The starting design is a 76-residue minibinder that lays its second and third helices against HybF, a hydrogenase nickel incorporation protein from unclassified Actinomycetota. All structures and binding changes described here are computed, and none is measured in the laboratory.

Target sequence: MHEIGITQGIIDRAREAAVQNGAERITEVHIVITPVADFTEDALQMFFTMLTEDDDLFRGAVLHADHRPVAATCQECGDEFSVEAPGPTCPKCGSFNVRLDPEAPMVQLTDVIIDEG

Starting binder sequence: NKKKKIRMIIYFIILFILNQILDLIDNYKISKEQKKIIIYILMIMFKIMRKYMKGSDEYKELKKLIIIIPEKLEQQ

Here is the predicted structure of the unmutated complex.
């Protein structure tokens, strides 16, 4: 249950990037969400709005989420495949014993679109 | 007027629900599935708050309470 902390981290990193580039406003924040996340885009959107609506740097900013697959390995048969949704089963043998890429993030900030004023 | 009365009714209903959720969290261990339900309820309440109360002092007060709940759930 890390939605609000993840969202705050994204906001903090976007702010750092904007400030380092002399930006007066952030107009768009782009993220990737993967099936490792056990929460919805809607929850992230809510927390983003809640945490940024009174912050002049983020006035009018839109959060864009791209849903990306994660590499996985079946622990029963060794098959390697791509997972697009939580709760995967192996496409070759039907096993639930599937390991998602341990390096895959739940959410990753990919881009910040700024307006320098 | 009617709009102000509606805002105050919504305020008291949401304040009551938020206080009940906080009391529940303080007195019981909340399961992973129950946490998801609580977050979903918060999303609905926040949408209602924005529609009827945005810009008011009541909105700011309720928003502070909504932020506390996910933090308390994470600490369990």
């Amino acid at each position: 249950m890390h939605e609000i902390g993840i969202t705050q981290g994204i906001i903090d990193r976007a702010r750092e990037a904007a400030v380092q580039n002399g930006a007066e406003r952030i107009t768009e924040v782009h993220i990737v969400i993967t099936p490792v996340a056990d929460f919805t885009e809607d929850a992230l959107q809510m927390f983003f709005t809640m945490l940024t609506e009174d912050d002049d740097l983020f006035r009018g900013a839109v959060l864009h989420a791209d849903h990306r697959p994660v590499a996985a390995t079946c622990q029963e048969c060794g098959d390697e495949f791509s997972v697009e949704a939580p709760g995967p089963t192996c496409p070759k043998c039907g096993s639930f014993n599937v390991r998602l890429d341990p390096e895959a993030p739940m959410v990753q900030l990919t881009d910040v679109i700024i307006d320098e004023g | 007027n009617k709009k102000k009365k509606i805002r105050m009714i919504i305020y008291f209903i949401i304040l009551f629900i938020l206080n009940q959720i906080l009391d529940l969290i303080d007195n019981y261990k909340i399961s992973k599935e129950q946490k998801k339900i609580i977050i979903y309820i918060l999303m609905i309440m926040f949408k209602i708050m924005r529609k009827y109360m945005k810009g008011s002092d009541e909105y700011k007060e309720l928003k502070k309470l909504i932020i506390i709940i996910p933090e308390k759930l994470e600490q369990q």

On helix 2 of the binder, Lys32 and Lys36 form salt bridges with target Asp38, while Lys35 and Ile39 lie against target Met1. Binder Met43 and Phe46 cover the target's helical surface from Asp42 to Met50, and binder Arg50 pairs with target Glu53. On helix 3, Tyr59 and Lys63 engage the acidic target loop at Glu53 and Asp54, and Ile66 and Ile67 rest on target Met50. Binder Pro70 meets target Ile4 and Phe47, and binder Glu74 hydrogen-bonds to target His2.

## Mutant 1: position 46

Here the binder substitution phenylalanine 46 to leucine is examined. Predicted binding is greatly diminished. The phenylalanine ring lies across target Met46, Thr49 and Met50, whereas the leucine mutant cannot be placed reliably on the target. This patch may need a broad, flat side chain.

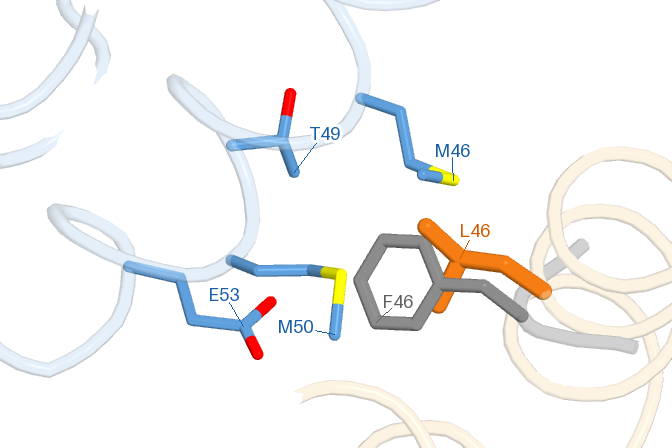
Phenylalanine 46 to leucine near target Met46, Thr49, Met50 and Glu53, with the old side chain gray, the new one orange and target residues blue. Throughout, dashed lines are the polar contacts of just the one model drawn; the text counts only contacts that most of the models share.

## Mutant 2: position 46

Provided phenylalanine 46 is changed to valine, the binder's hold on the target is expected to loosen. Valine still reaches target Met46 but loses Thr49 and Met50, again suggesting that the ring's coverage matters. The contacts do not explain why the smaller valine costs less than leucine.

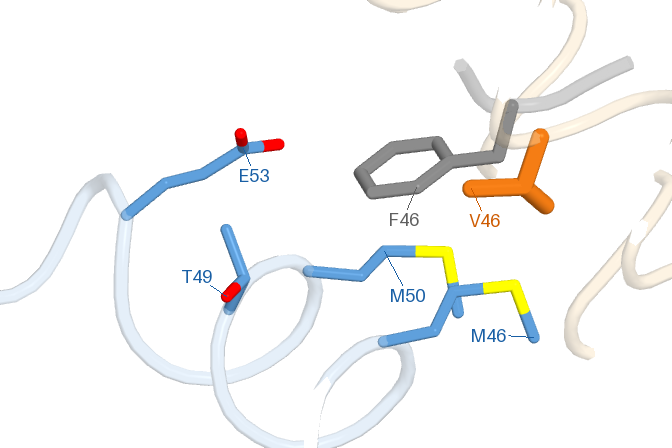
Phenylalanine 46 to valine, with target Met46, Thr49, Met50 and Glu53.

## Mutant 3: position 63

Once lysine 63 to phenylalanine is adopted, the binder is predicted to bind more loosely. The lysine forms salt bridges with target Glu53 and Asp54 and hydrogen-bonds to the backbone of target Met50. Phenylalanine can do neither, which may be why the mutant has no dependable bound arrangement.

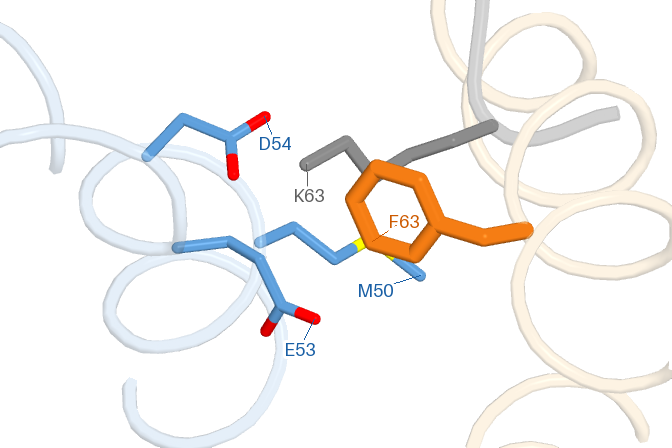
Lysine 63 to phenylalanine, with target Met50, Glu53 and Asp54.

## Mutant 4: position 70

The proline 70 to lysine mutant is a weaker predicted binder than the running best. Lysine keeps the contacts with target Ile4 and Phe47 and adds a salt bridge to target Glu3, but binder Glu74 now lies near that same acid. This repulsion, or the cost of placing a charge against hydrophobic residues, may outweigh the new pairing.

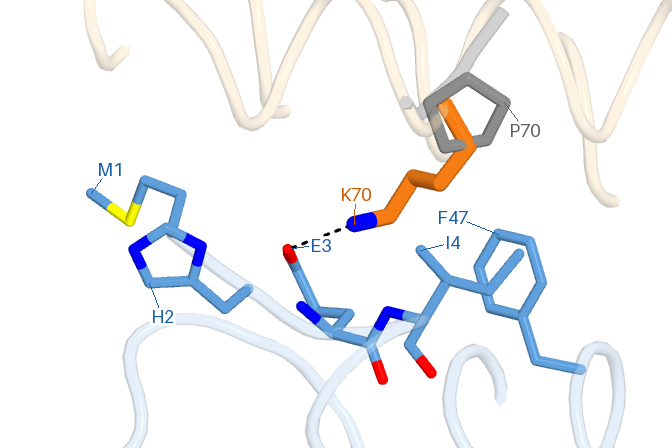
Proline 70 to lysine, with target Met1, His2, Glu3, Ile4 and Phe47.

## Mutant 5: position 33

Carrying glutamate 33 to lysine, the binder is expected to bind about as well as the running best. Neither side chain makes lasting contact with the target, so the charge reversal probably has little to act on. The substitution is not kept.

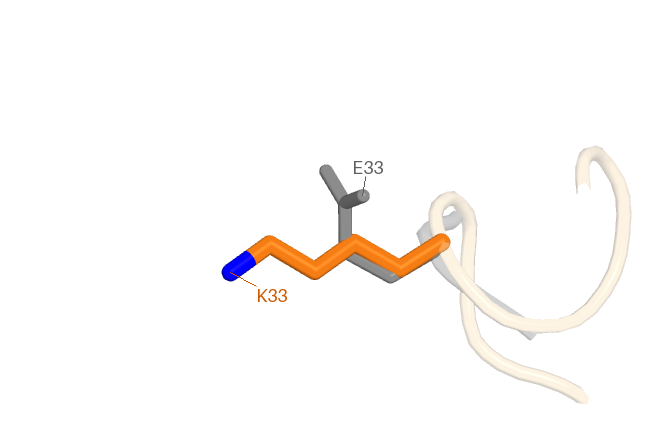
Glutamate 33 to lysine, with no target residue close enough to be drawn.

## Mutant 6: position 59

When tyrosine 59 to phenylalanine is introduced into the running best, predicted binding declines. The ring still lies against target Glu53, but the hydrogen bond to that residue disappears. Because the side chains differ only by a hydroxyl, that bond is the likely source of tyrosine's advantage.

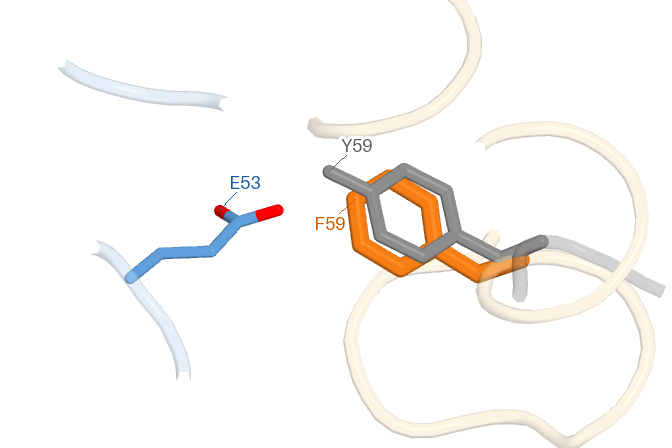
Tyrosine 59 to phenylalanine, with target Glu53.

## Mutant 7: positions 32 and 71

Here lysine 32 to arginine and glutamate 71 to leucine are examined together. Predicted binding is enhanced, and this mutant becomes the running best. Arginine keeps the salt bridge to target Asp38 and also presses against it. Leucine grazes target Ile4, where the glutamate had no lasting contact, and binder Lys36 gains contact with target Met1. Either substitution could account for the gain.

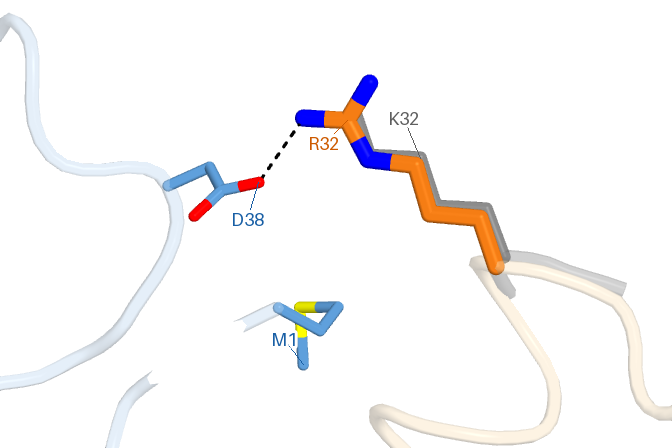
Lysine 32 to arginine, with target Met1 and Asp38.

## Mutant 8: positions 32 and 68

Provided arginine 32 to lysine and isoleucine 68 to glutamate are both present, predicted binding stays about level. Lysine reproduces the arginine's packing and salt bridge at target Asp38, and position 68 stays clear of the target. This hints that Leu71 matters more than Arg32 to the previous gain, although no mutant isolates it. Neither substitution is kept.

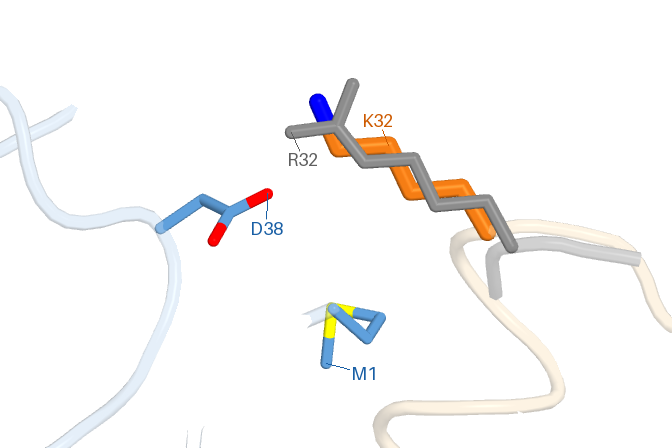
Arginine 32 to lysine, with target Met1 and Asp38.

## Mutant 9: position 59

Once tyrosine 59 to phenylalanine is adopted, now alongside Arg32 and Leu71, the binder is predicted to bind far more loosely. The hydrogen bond to target Glu53 is lost again, and this time the ring only brushes that residue. The hydroxyl appears to matter in both backgrounds.

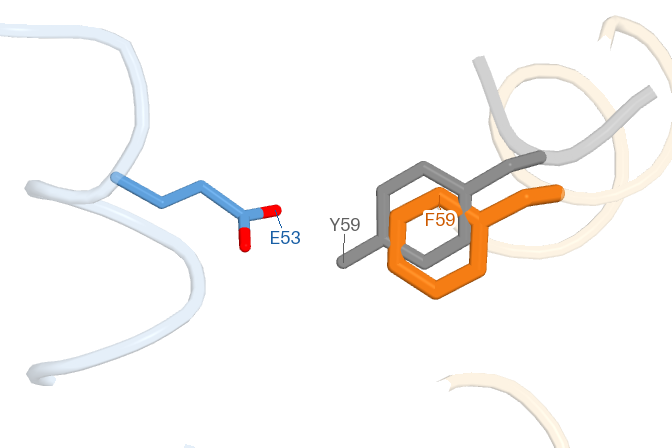
Tyrosine 59 to phenylalanine, with target Glu53.

## Mutant 10: position 70

The proline 70 to aspartate mutant is computed to be a weaker binder than the running best. Aspartate still meets target Ile4 and Phe47 but brings a negative charge near target Glu3. Binder Ile67 gains contact with target Ile4, while binder Lys36 leaves target Met1 and binder Lys63 loses its backbone hydrogen bond and its packing on target Glu53. This hydrophobic spot seems to disfavor either charge.

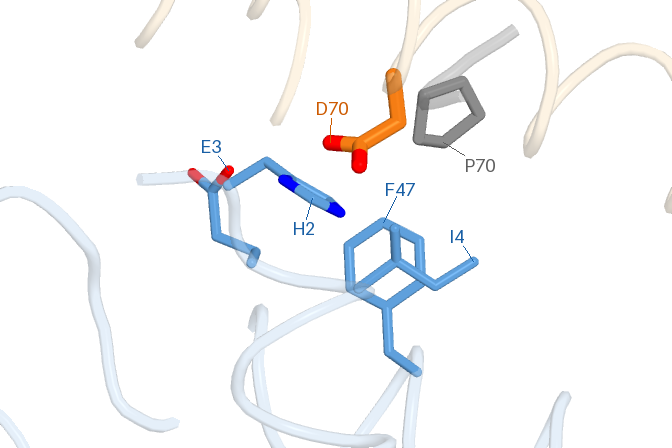
Proline 70 to aspartate, with target His2, Glu3, Ile4 and Phe47.

## Mutant 11: position 43

Carrying methionine 43 to isoleucine, the binder is predicted to be stronger than the running best, which it replaces. Isoleucine touches the same target residues, Asp42, Ala43 and Met46, and neighboring binder Leu42 now reaches target Met46 too. The shorter, stiffer side chain may let the helices settle together more snugly.

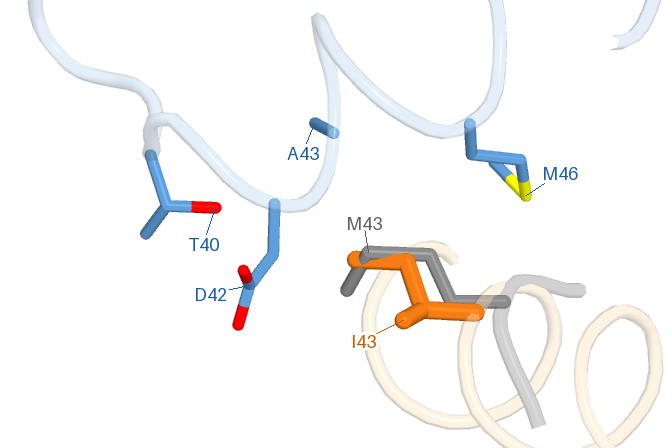
Methionine 43 to isoleucine, with target Thr40, Asp42, Ala43 and Met46.

## Mutant 12: position 42

When leucine 42 to valine is introduced into the running best, modelled binding declines. Valine still touches target Met46, and binder Ile67 gains contact with target Ile4, so the contacts alone do not explain the loss. Valine's shorter reach or lower helix propensity may contribute.

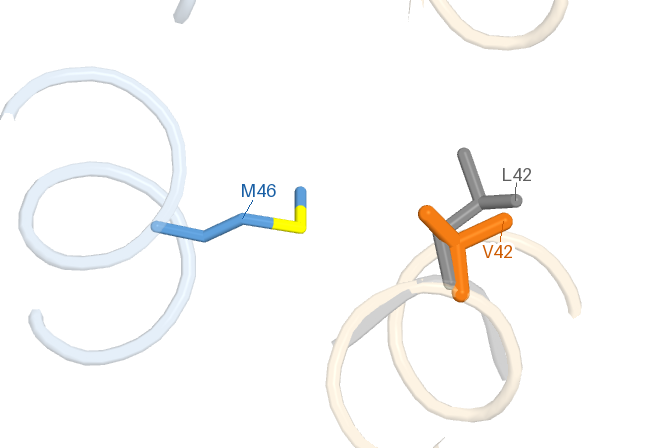
Leucine 42 to valine, with target Met46.

## Mutant 13: positions 42 and 71

Here leucine 42 to alanine and leucine 71 to phenylalanine are examined together. Predicted binding is diminished. Alanine all but loses target Met46, while phenylalanine turns a glancing contact with target Ile4 into a full one. The result fits a need for bulk at position 42, but the two effects cannot be separated.

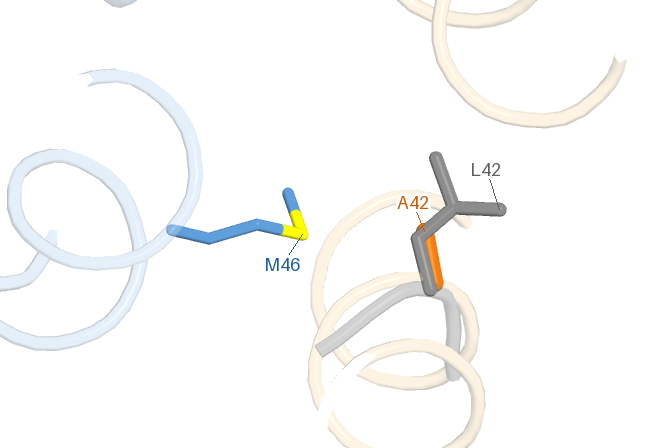
Leucine 42 to alanine, with target Met46.

## Mutant 14: positions 32 and 43

Provided arginine 32 to lysine and isoleucine 43 to methionine are both present, the binder's hold is expected to loosen. Lysine keeps the salt bridge to target Asp38, and methionine keeps target Asp42, Ala43 and Met46. The contacts offer no explanation, but mutant 11 isolates an advantage for isoleucine, making position 43 the likelier cause.

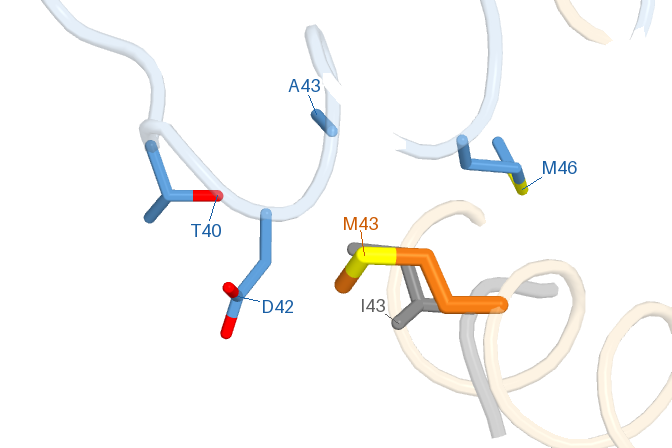
Isoleucine 43 to methionine, with target Thr40, Asp42, Ala43 and Met46.

## Mutant 15: positions 43 and 63

Once isoleucine 43 to leucine and lysine 63 to glutamine are adopted, the binder is predicted to bind far more loosely. Leucine loses target Ala43. Glutamine hydrogen-bonds to target Glu53 but cannot reproduce the salt bridges to Glu53 and Asp54, although binder Lys60 now pairs with the latter. Binder Lys35 also leaves target Met1, and binder Glu74 nears target Glu3. Both substitutions may contribute to the loss.

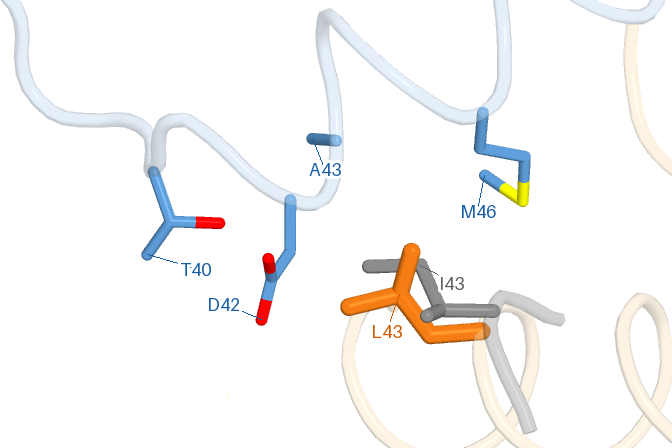
Isoleucine 43 to leucine, with target Thr40, Asp42, Ala43 and Met46.

## Mutant 16: positions 50 and 63

The mutant combining arginine 50 to asparagine with lysine 63 to threonine is a much weaker predicted binder than the running best. Asparagine gives up target Thr49 and Glu53, threonine only skims target Met50, and binder Tyr59 also detaches from target Glu53. The acidic loop thus loses its partners, the probable cause of the decline. New contacts, from binder Lys47 to target Asp42 and binder Ile67 to target Ile4 and Phe47, do not compensate.

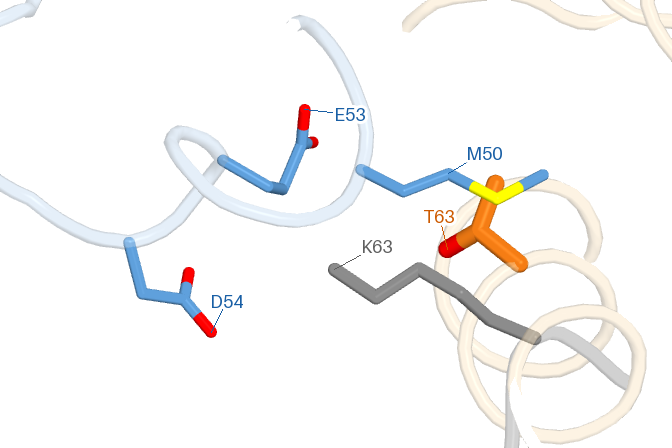
Lysine 63 to threonine, with target Met50, Glu53 and Asp54.

## Mutant 17: position 70

Carrying proline 70 to alanine, the binder is predicted to be stronger than the running best and takes its place. In this background proline touches only target Phe47, whereas alanine meets Ile4 as well. Binder Glu74 gains hydrogen bonds to the backbone of target Glu3 and Ile4, despite approaching the charge of Glu3. Alanine may relieve a proline distortion of helix 3 without bringing a charge to this spot, as lysine and aspartate do.

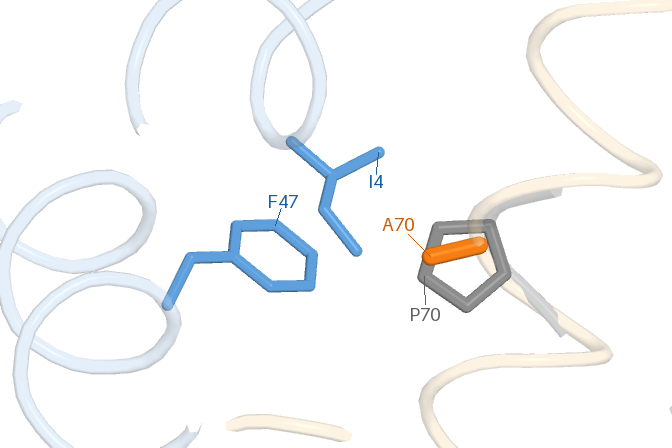
Proline 70 to alanine, with target Ile4 and Phe47.

## The final design

The best design overall is mutant 17, which carries lysine 32 to arginine, methionine 43 to isoleucine, proline 70 to alanine and glutamate 71 to leucine. Its predicted binding is far better than that of the starting design, and its interface is modelled with confidence.

Final binder sequence: NKKKKIRMIIYFIILFILNQILDLIDNYKISREQKKIIIYILIIMFKIMRKYMKGSDEYKELKKLIIIIALKLEQQ

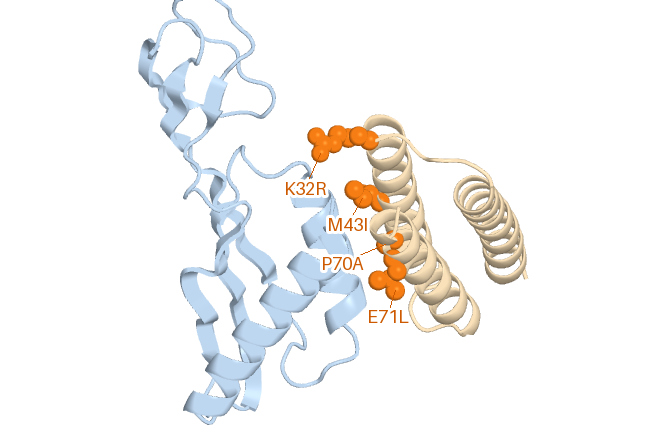
The whole final complex, with the target pale blue, the binder pale orange and the side chains that differ from the start as orange spheres.

The predictions favor a hydrophobic center on target Met46 and Met50. The binder supplies it with an aromatic ring at position 46, isoleucine at 43 and leucine at 42, alongside the untested Ile66 and Ile67. Near target Ile4 and Phe47, small, uncharged alanine is preferred at binder position 70. Binder Leu71 may help there, and binder Glu74 hydrogen-bonds to the target backbone from Glu3 to Gly5.

At the acidic edges, the predictions favor positive charges and hydrogen-bond donors. Binder Lys63, Arg50 and the hydroxyl of Tyr59 engage the target's Glu53 and Asp54 loop, while binder Lys36 and a basic residue at 32 pair with target Asp38. They argue against smaller side chains at binder positions 42 and 46, either charge at 70, and removal of the hydroxyl at 59 or the charge at 63.